Engineer: How does an antibody grip a surface where acidic side chains and small polar groups lie among scattered hydrophobic ones? That is the problem on this stretch of helix and loop in the MmcQ/YjbR family DNA-binding protein from Enterococcus diestrammenae.

The target is: MLQRAVVSEYISTNFGTSEDFLFEKHPSFGVFRHPISGKWFGVLMEIPRRKLYVSEADDEDIVILNVKINPELGEILRNKPGIYAAYHMNKQHWVSLDLSQLSELSEVVQLVEDSFKLTR

The starting antibody Fv is: VH: EVQLVESGGGVVQPGGSLRLSCAASGFTINKYLMHWVRQAPGKGLEWVSVIAGTVGPTYYADSVKGRFSISRDDSKNSLYLQMNSLRTEDTALYYCAKQGYHVIKPRGTVQHFMDVWGQGTTVTVSS VL: QSVLTQPPSASGTPGQRVTISCSGSSSNIGRNYVNWYQQLPGTAPKLLIYSNNKRPSGVPDRFSGSKSGTSASLAISGLQSEDEADYYCAAYGGVLRYVFGGGTKLTVL

Predicted starting complex, target first:
Amino acid sequence: MLQRAVVSEYISTNFGTSEDFLFEKHPSFGVFRHPISGKWFGVLMEIPRRKLYVSEADDEDIVILNVKINPELGEILRNKPGIYAAYHMNKQHWVSLDLSQLSELSEVVQLVEDSFKLTR
Amino acid sequence: EVQLVESGGGVVQPGGSLRLSCAASGFTINKYLMHWVRQAPGKGLEWVSVIAGTVGPTYYADSVKGRFSISRDDSKNSLYLQMNSLRTEDTALYYCAKQGYHVIKPRGTVQHFMDVWGQGTTVTVSS
Amino acid sequence: QSVLTQPPSASGTPGQRVTISCSGSSSNIGRNYVNWYQQLPGTAPKLLIYSNNKRPSGVPDRFSGSKSGTSASLAISGLQSEDEADYYCAAYGGVLRYVFGGGTKLTVL
């Protein structure tokens, strides 16, 4: 299980930014933005499981990371364990990573780097 | 013990160049955001530049963009600021600073601040 | 010009409570945490308050911070002569958006 703080610190340290908390009603929603353009390249959110999983009775909260993707790769990415159609954001251009289903920071690294490049 | 020691300041003429160094001890420099912050005589703190982790980008204040270059040497655990085309308004005490963090429980949100500062090195640009 | 506005000076007598304001906007203080730095004469800045109202180890509890809307405040109760320093607020919104206030020179009378 990949911890929120580990992911947040990795992104901050390697991309020179920090979580921007834009939403009063969602204080756990942290947005990573390009320092100059302000474009979003990552979003950490604590959400109920039912928001991501189709047939979910358990309302336990999970932490997800949304990243921008090349939409031509979307089908392949969404077939990987822990990667789903984005919560809250455009599902063609974004995916949600369920951090509870990820074991290694290395799977997050490449997706974040790609998102950063796509959103520059 | 975590420490930052700046060096390389001095007196230079307008249009000149100078290279500042910051030696870090007690931590690995490429695991943290590293900053240069300056303070003109009798003035407040002004952020100058930051370098991100192992592959990370560099960012600059508009007042120095195109003239200053931040870099680091991981083998020497040292941060550098190359200053070119110096102007009299660049006269200041230059600090290097480490960005630290705190994890807010139970949510796991991360908050950042400059937790360690060096003592600074003085740059004077005068004719 | 500083994005975060502080009064240029403040003063008090020993034992009094002094507050130092920091005014920002919805893009910085309004949705992000505020830090405060103390700079004693002739020394480097030192972290005084982080995450709006938290104190690092070694900072006396007579220093406190608060945030409301787009403004923040540093309060010093039981003012002492060694509190005479410059005080800076800073706010986060990304690396280039990490800005310092203009600073407040606190004089202890």

Analyst: All structures and outcomes here are computed rather than measured, so real binding may differ. H: and L: mark the antibody's heavy and light chains, each numbered sequentially, and target residues have no prefix. Each variant is compared with its parent, the best design so far.

Engineer: What does H:Y32F/H:L33R do in CDR-H1?

Analyst: It ranks far worse. In the parent, H:Leu33 rests against Thr13 and Gly16, while H:Tyr32 only grazes Thr13. The variant has no reliable placement on the target. A long, charged arginine may fit badly where leucine sits, but the two changes cannot be separated.

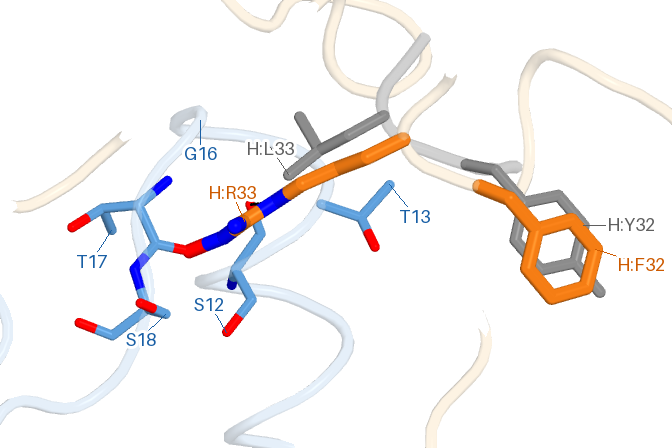
H:Y32F/H:L33R near Thr13 and Gly16, with old side chains in gray, new ones in orange and target residues in blue. These views use one predicted model apiece and draw its polar contacts as dashes; a bond that most other predictions lack is treated as absent in the text.

Engineer: And H:Y59P in CDR-H2?

Analyst: This is expected to be a much weaker binder. H:Tyr59 hydrogen-bonds to the Phe15 backbone and lies against Gly16 and Pro35. Proline has neither the hydroxyl nor the reach, and it constrains the backbone, which probably explains why no convincing complex emerges.

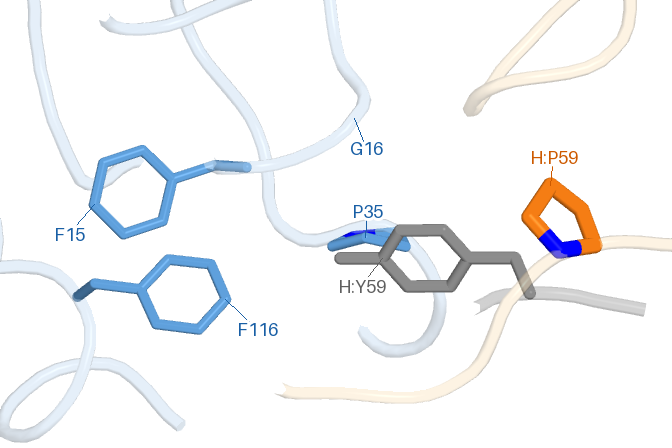
H:Y59P beside Phe15, Gly16 and Pro35.

Engineer: How does H:A52G/H:H112P fare?

Analyst: It ranks far worse. H:Ala52 contacts Asn14 and Phe15, and H:His112 in CDR-H3 hydrogen-bonds to Glu9. The variant's position is uncertain. Glycine removes a packing methyl group and proline removes a polar ring, so either could be responsible.

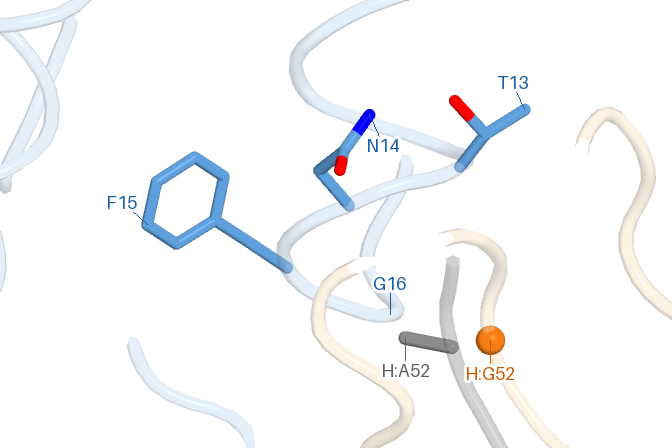
H:A52G beside Asn14 and Phe15.

Engineer: What about L:G94N/L:L96V in CDR-L3?

Analyst: That variant ranks better and becomes the parent. L:Gly94 brushes Thr17 and Ser18, whereas L:Asn94 brushes Arg33. Shortening L:Leu96 to valine keeps Pro35 but gives up Ile36, and H:Ala52 loses touch with Phe15. These contacts do not explain the gain.

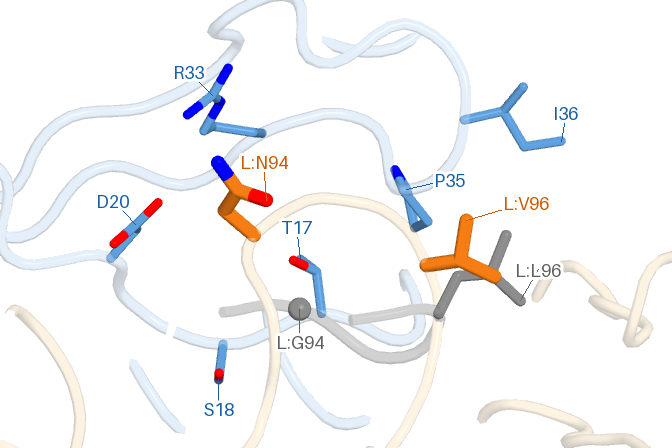
L:G94N/L:L96V among Thr17, Ser18, Arg33, Pro35 and Ile36.

Engineer: What follows from H:Y101I in CDR-H3?

Analyst: A much weaker binder is expected. H:Tyr101 lies against Glu9 on the helix, and with isoleucine the antibody finds no dependable position. A shorter, branched side chain may be a poor substitute for the flat ring and its hydroxyl.

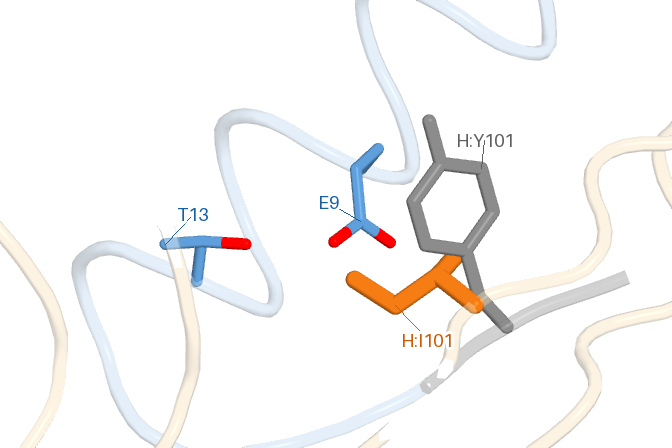
H:Y101I overlaid on the parent complex, near Glu9 and Thr13.

Engineer: And H:G56L/H:Y101F/H:R107K?

Analyst: It ranks far worse. In the parent, H:Gly56 skims Asn14, H:Tyr101 meets Glu9 and H:Arg107 leans on Ser28. The new contacts cannot be read with confidence. The phenylalanine and lysine are conservative replacements, but that is not enough to pin the loss on the leucine.

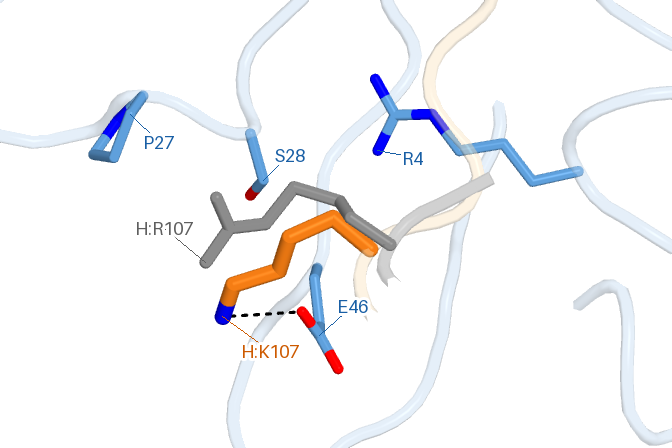
H:R107K near Pro27, Ser28 and Glu46.

Engineer: What happens with H:G53T/L:R31Y?

Analyst: The variant is expected to be a far weaker binder. H:Gly53 bonds backbone to backbone with Thr13. L:Arg31, in CDR-L1, forms a salt bridge with Asp20 and touches Phe21 and Leu22, although the like-charged Arg33 is close. No clear binding arrangement remains, perhaps because tyrosine cannot pair charges or because threonine crowds the helix.

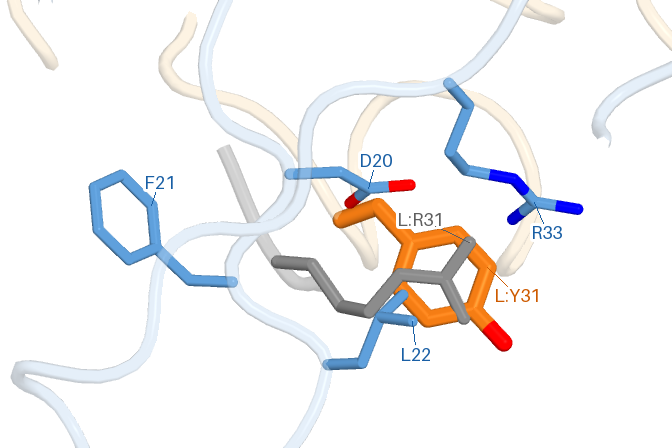
L:R31Y overlaid on the parent complex, near Asp20, Phe21, Leu22 and Arg33.

Engineer: Where does H:K31S/H:L33A/L:R31G land?

Analyst: It ranks far worse, without a trustworthy placement. H:Lys31 hardly reaches Thr13, but trimming the other two removes side chains that cover Thr13 and Gly16 and pair with Asp20. Those losses are plausible causes, though neither is isolated.

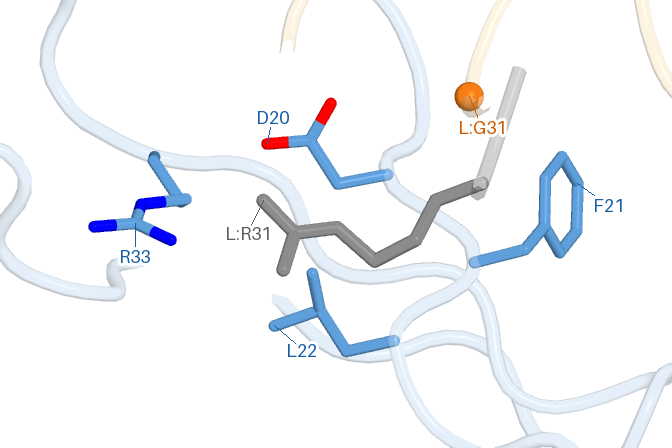
L:R31G beside Asp20, Phe21 and Leu22.

Engineer: What does H:T109I do in CDR-H3?

Analyst: It is expected to give a stronger binder, and it is carried forward. H:Thr109 touches Arg4 and Phe21, while isoleucine touches only Phe21. Elsewhere, L:Arg31 lets go of Phe21 and L:Tyr92 eases away from Ser18. The gain may come from the better match of a fully nonpolar side chain to an aromatic ring.

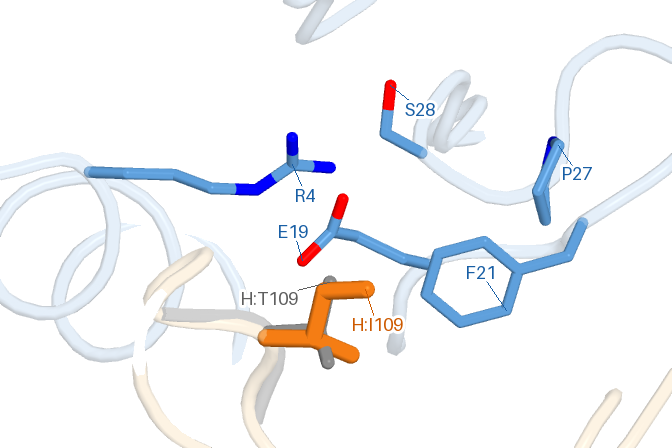
H:T109I near Arg4 and Phe21.

Engineer: And H:T54R/H:V55K in CDR-H2?

Analyst: That pair ranks far worse. H:Thr54 hydrogen-bonds to Asn14, while H:Val55 has no consistent partner. The variant cannot be placed reliably. Arginine may disrupt that short-range bond, or adjacent positive charges may unsettle the loop.

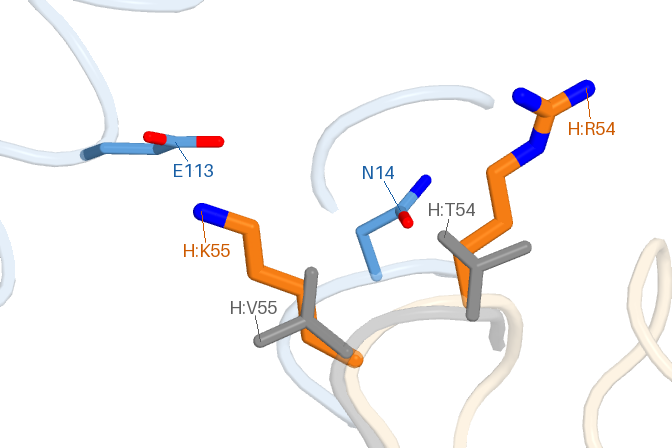
H:T54R/H:V55K overlaid on the parent complex, near Asn14 and Glu113.

Engineer: How about H:V110W?

Analyst: The prediction is for a much weaker binder. H:Val110 sits against Ala5 and Ser8, small residues that let CDR-H3 come close to the helix. Tryptophan yields no settled complex, probably because its double ring is too large for that space.

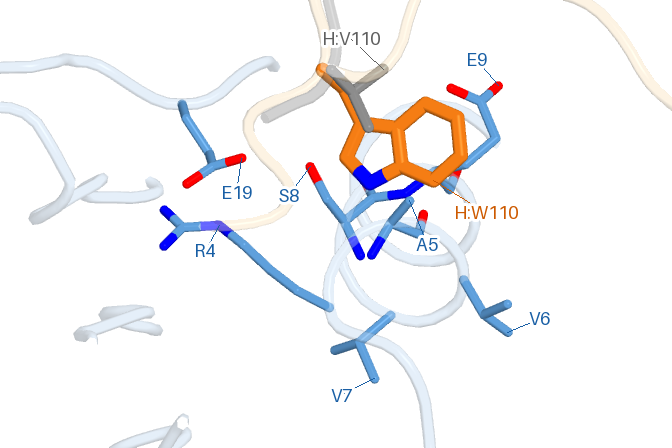
H:V110W overlaid on the parent complex, near Ala5, Ser8 and Glu9.

Engineer: What comes of H:L33G/H:I109R/L:Y92Q?

Analyst: It ranks far worse, and its geometry is unresolved. Glycine strips away the leucine at Thr13 and Gly16, and arginine puts a charge where isoleucine meets Phe21. L:Tyr92 has only a glancing contact with Ser18 in this parent, so the heavy-chain changes look likelier causes, though that is an inference.

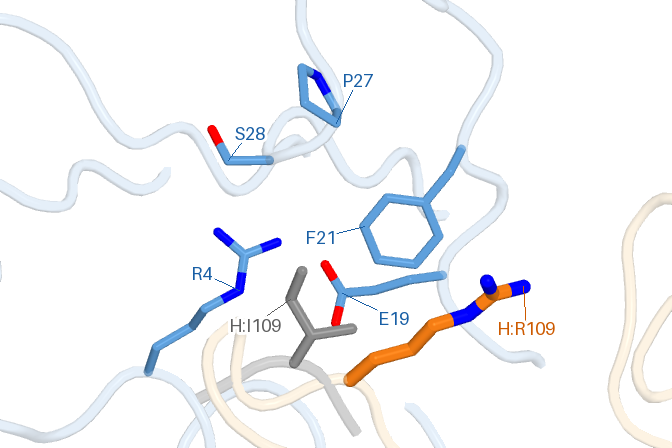
H:I109R near Arg4, Glu19 and Phe21.

Engineer: And H:Y32N/H:G53A/H:P57L?

Analyst: This variant ranks better and is the new parent. H:Ala53 keeps the backbone bond to Thr13 and now also nestles against it. H:Leu57 retains proline's contact with Phe15 and extends to Phe116. H:Asn32, like the tyrosine, only grazes Thr13. Elsewhere, H:His112 gains packing with Ser12 and L:Tyr92 returns to Ser18, while H:Leu33 and H:Tyr59 lose Gly16. Added nonpolar contact plausibly helps, but no single change can take the credit.

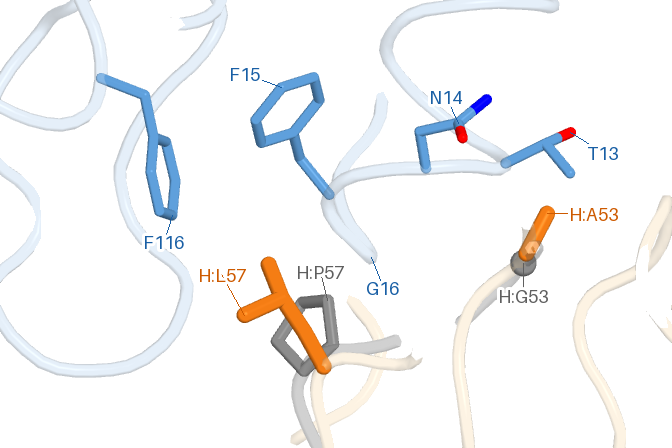
H:G53A/H:P57L beside Thr13, Phe15 and Phe116.

Engineer: What does L:G93L do in CDR-L3?

Analyst: It ranks about the same, so the parent stays. Glycine and leucine both hydrogen-bond to Ser18 through their backbone, and the added side chain appears to find nothing useful to touch.

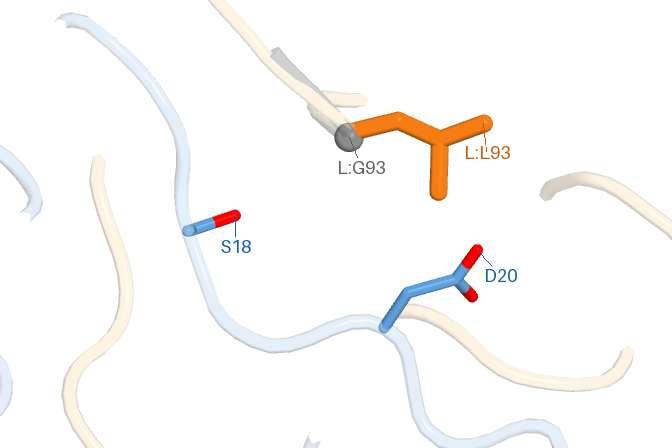
L:G93L near Ser18 and Asp20.

Engineer: How does H:Y101H/L:R31V/L:G93T compare?

Analyst: It ranks far worse, and the antibody shifts on the target. H:His101 stays against Glu9 and adds a hydrogen bond to it. L:Val31 keeps Leu22 and gains a backbone bond to Phe21, but the Asp20 salt bridge is gone. L:Thr93 loses the bonding to Ser18, and H:His112 no longer bonds to or rests on Ser12. The new hydrogen bonds apparently do not make up for the losses.

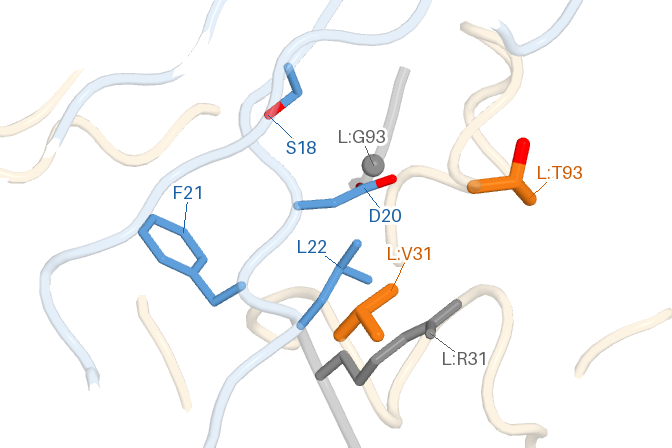
L:R31V/L:G93T near Ser18, Asp20, Phe21 and Leu22.

Engineer: What about H:I109T/L:N94G, which restores two starting residues?

Analyst: It is expected to be a weaker binder. H:Thr109 still meets Phe21, but where L:Asn94 now lies against Thr17 and Pro35, glycine just brushes Asp20. H:Arg107 loses its salt bridge to Glu46, and H:His112 trades Ser12 for hydrogen bonds to Glu9 and Ser18. This supports keeping the isoleucine and asparagine, without separating their contributions.

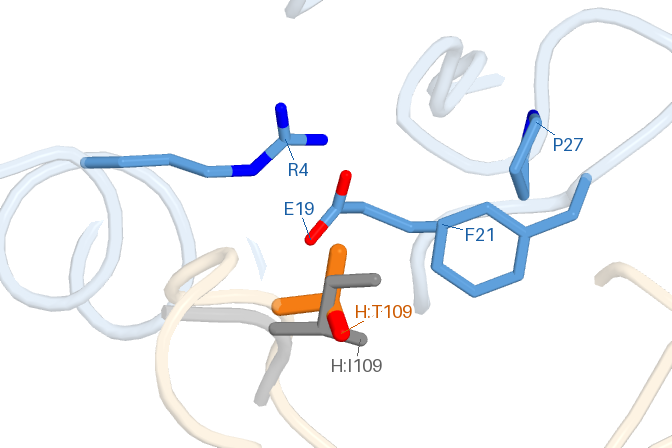
H:I109T near Arg4 and Phe21.

Engineer: And L:R31F?

Analyst: It ranks far worse. L:Arg31 pairs with Asp20 and rests on Leu22, and with phenylalanine there is no credible docking. The ring could in principle cover Leu22, but it cannot complement a carboxylate. This lone change suggests that the charge matters, which fits the variants carrying tyrosine, glycine or valine here.

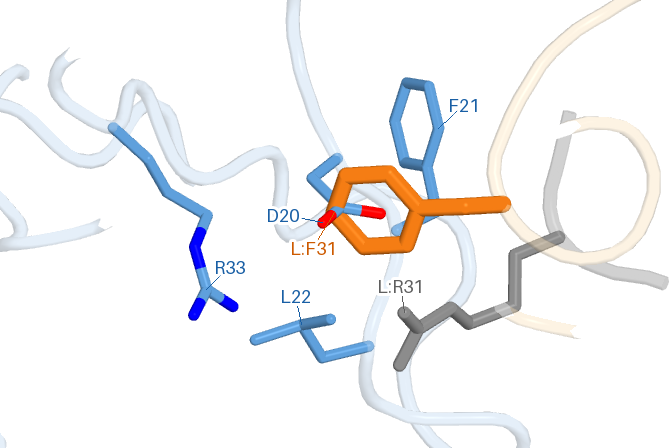
L:R31F overlaid on the parent complex, near Asp20 and Leu22.

Engineer: Which design is best overall?

Analyst: The one carrying H:Y32N/H:G53A/H:P57L/H:T109I and L:G94N/L:L96V. It ranks far better than the start, and its interface is predicted with confidence.

Its sequence is: VH: EVQLVESGGGVVQPGGSLRLSCAASGFTINKNLMHWVRQAPGKGLEWVSVIAATVGLTYYADSVKGRFSISRDDSKNSLYLQMNSLRTEDTALYYCAKQGYHVIKPRGIVQHFMDVWGQGTTVTVSS VL: QSVLTQPPSASGTPGQRVTISCSGSSSNIGRNYVNWYQQLPGTAPKLLIYSNNKRPSGVPDRFSGSKSGTSASLAISGLQSEDEADYYCAAYGNVVRYVFGGGTKLTVL

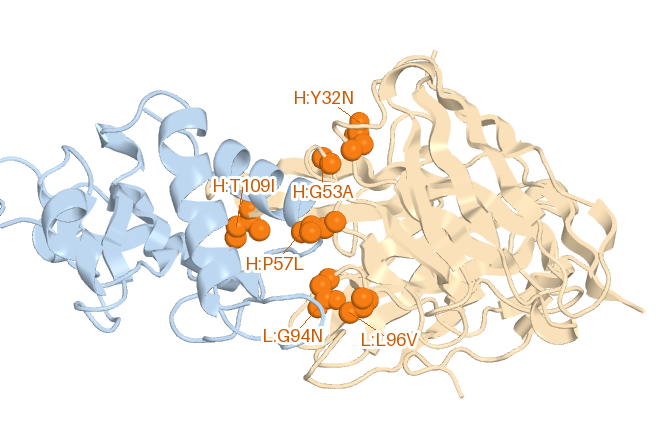
The whole final complex, with the target in pale blue, the binder in pale orange and side chains that differ from the start as orange spheres.

Engineer: So what does this target want from a binder?

Analyst: The predictions favor medium-sized nonpolar side chains against its phenylalanines: H:Ile109 at Phe21 and, on evidence from a combined change, H:Leu57 at Phe15 and Phe116. Single changes argue for keeping the positive L:Arg31 at Asp20, the compact H:Val110 at Ala5 and Ser8, H:Tyr101 at Glu9, and H:Tyr59 at Pro35 and the Phe15 backbone.

With less direct support, they favor H:Leu33 and a small H:Ala53 at Thr13, hydrogen bonds from H:Thr54 to Asn14 and H:His112 to Ser12, and H:Arg107 opposite Glu46. CDR-L3 holds Gly16 and Ser18 through its backbone, with L:Asn94 and L:Val96 against Pro35.

They disfavor an uncharged replacement for L:Arg31, great bulk at H:Val110, isoleucine at H:Tyr101 and proline at H:Tyr59. Combinations that shrink or charge H:Leu33, or put positive charges at H:Thr54 and H:Val55, are also predicted to do poorly.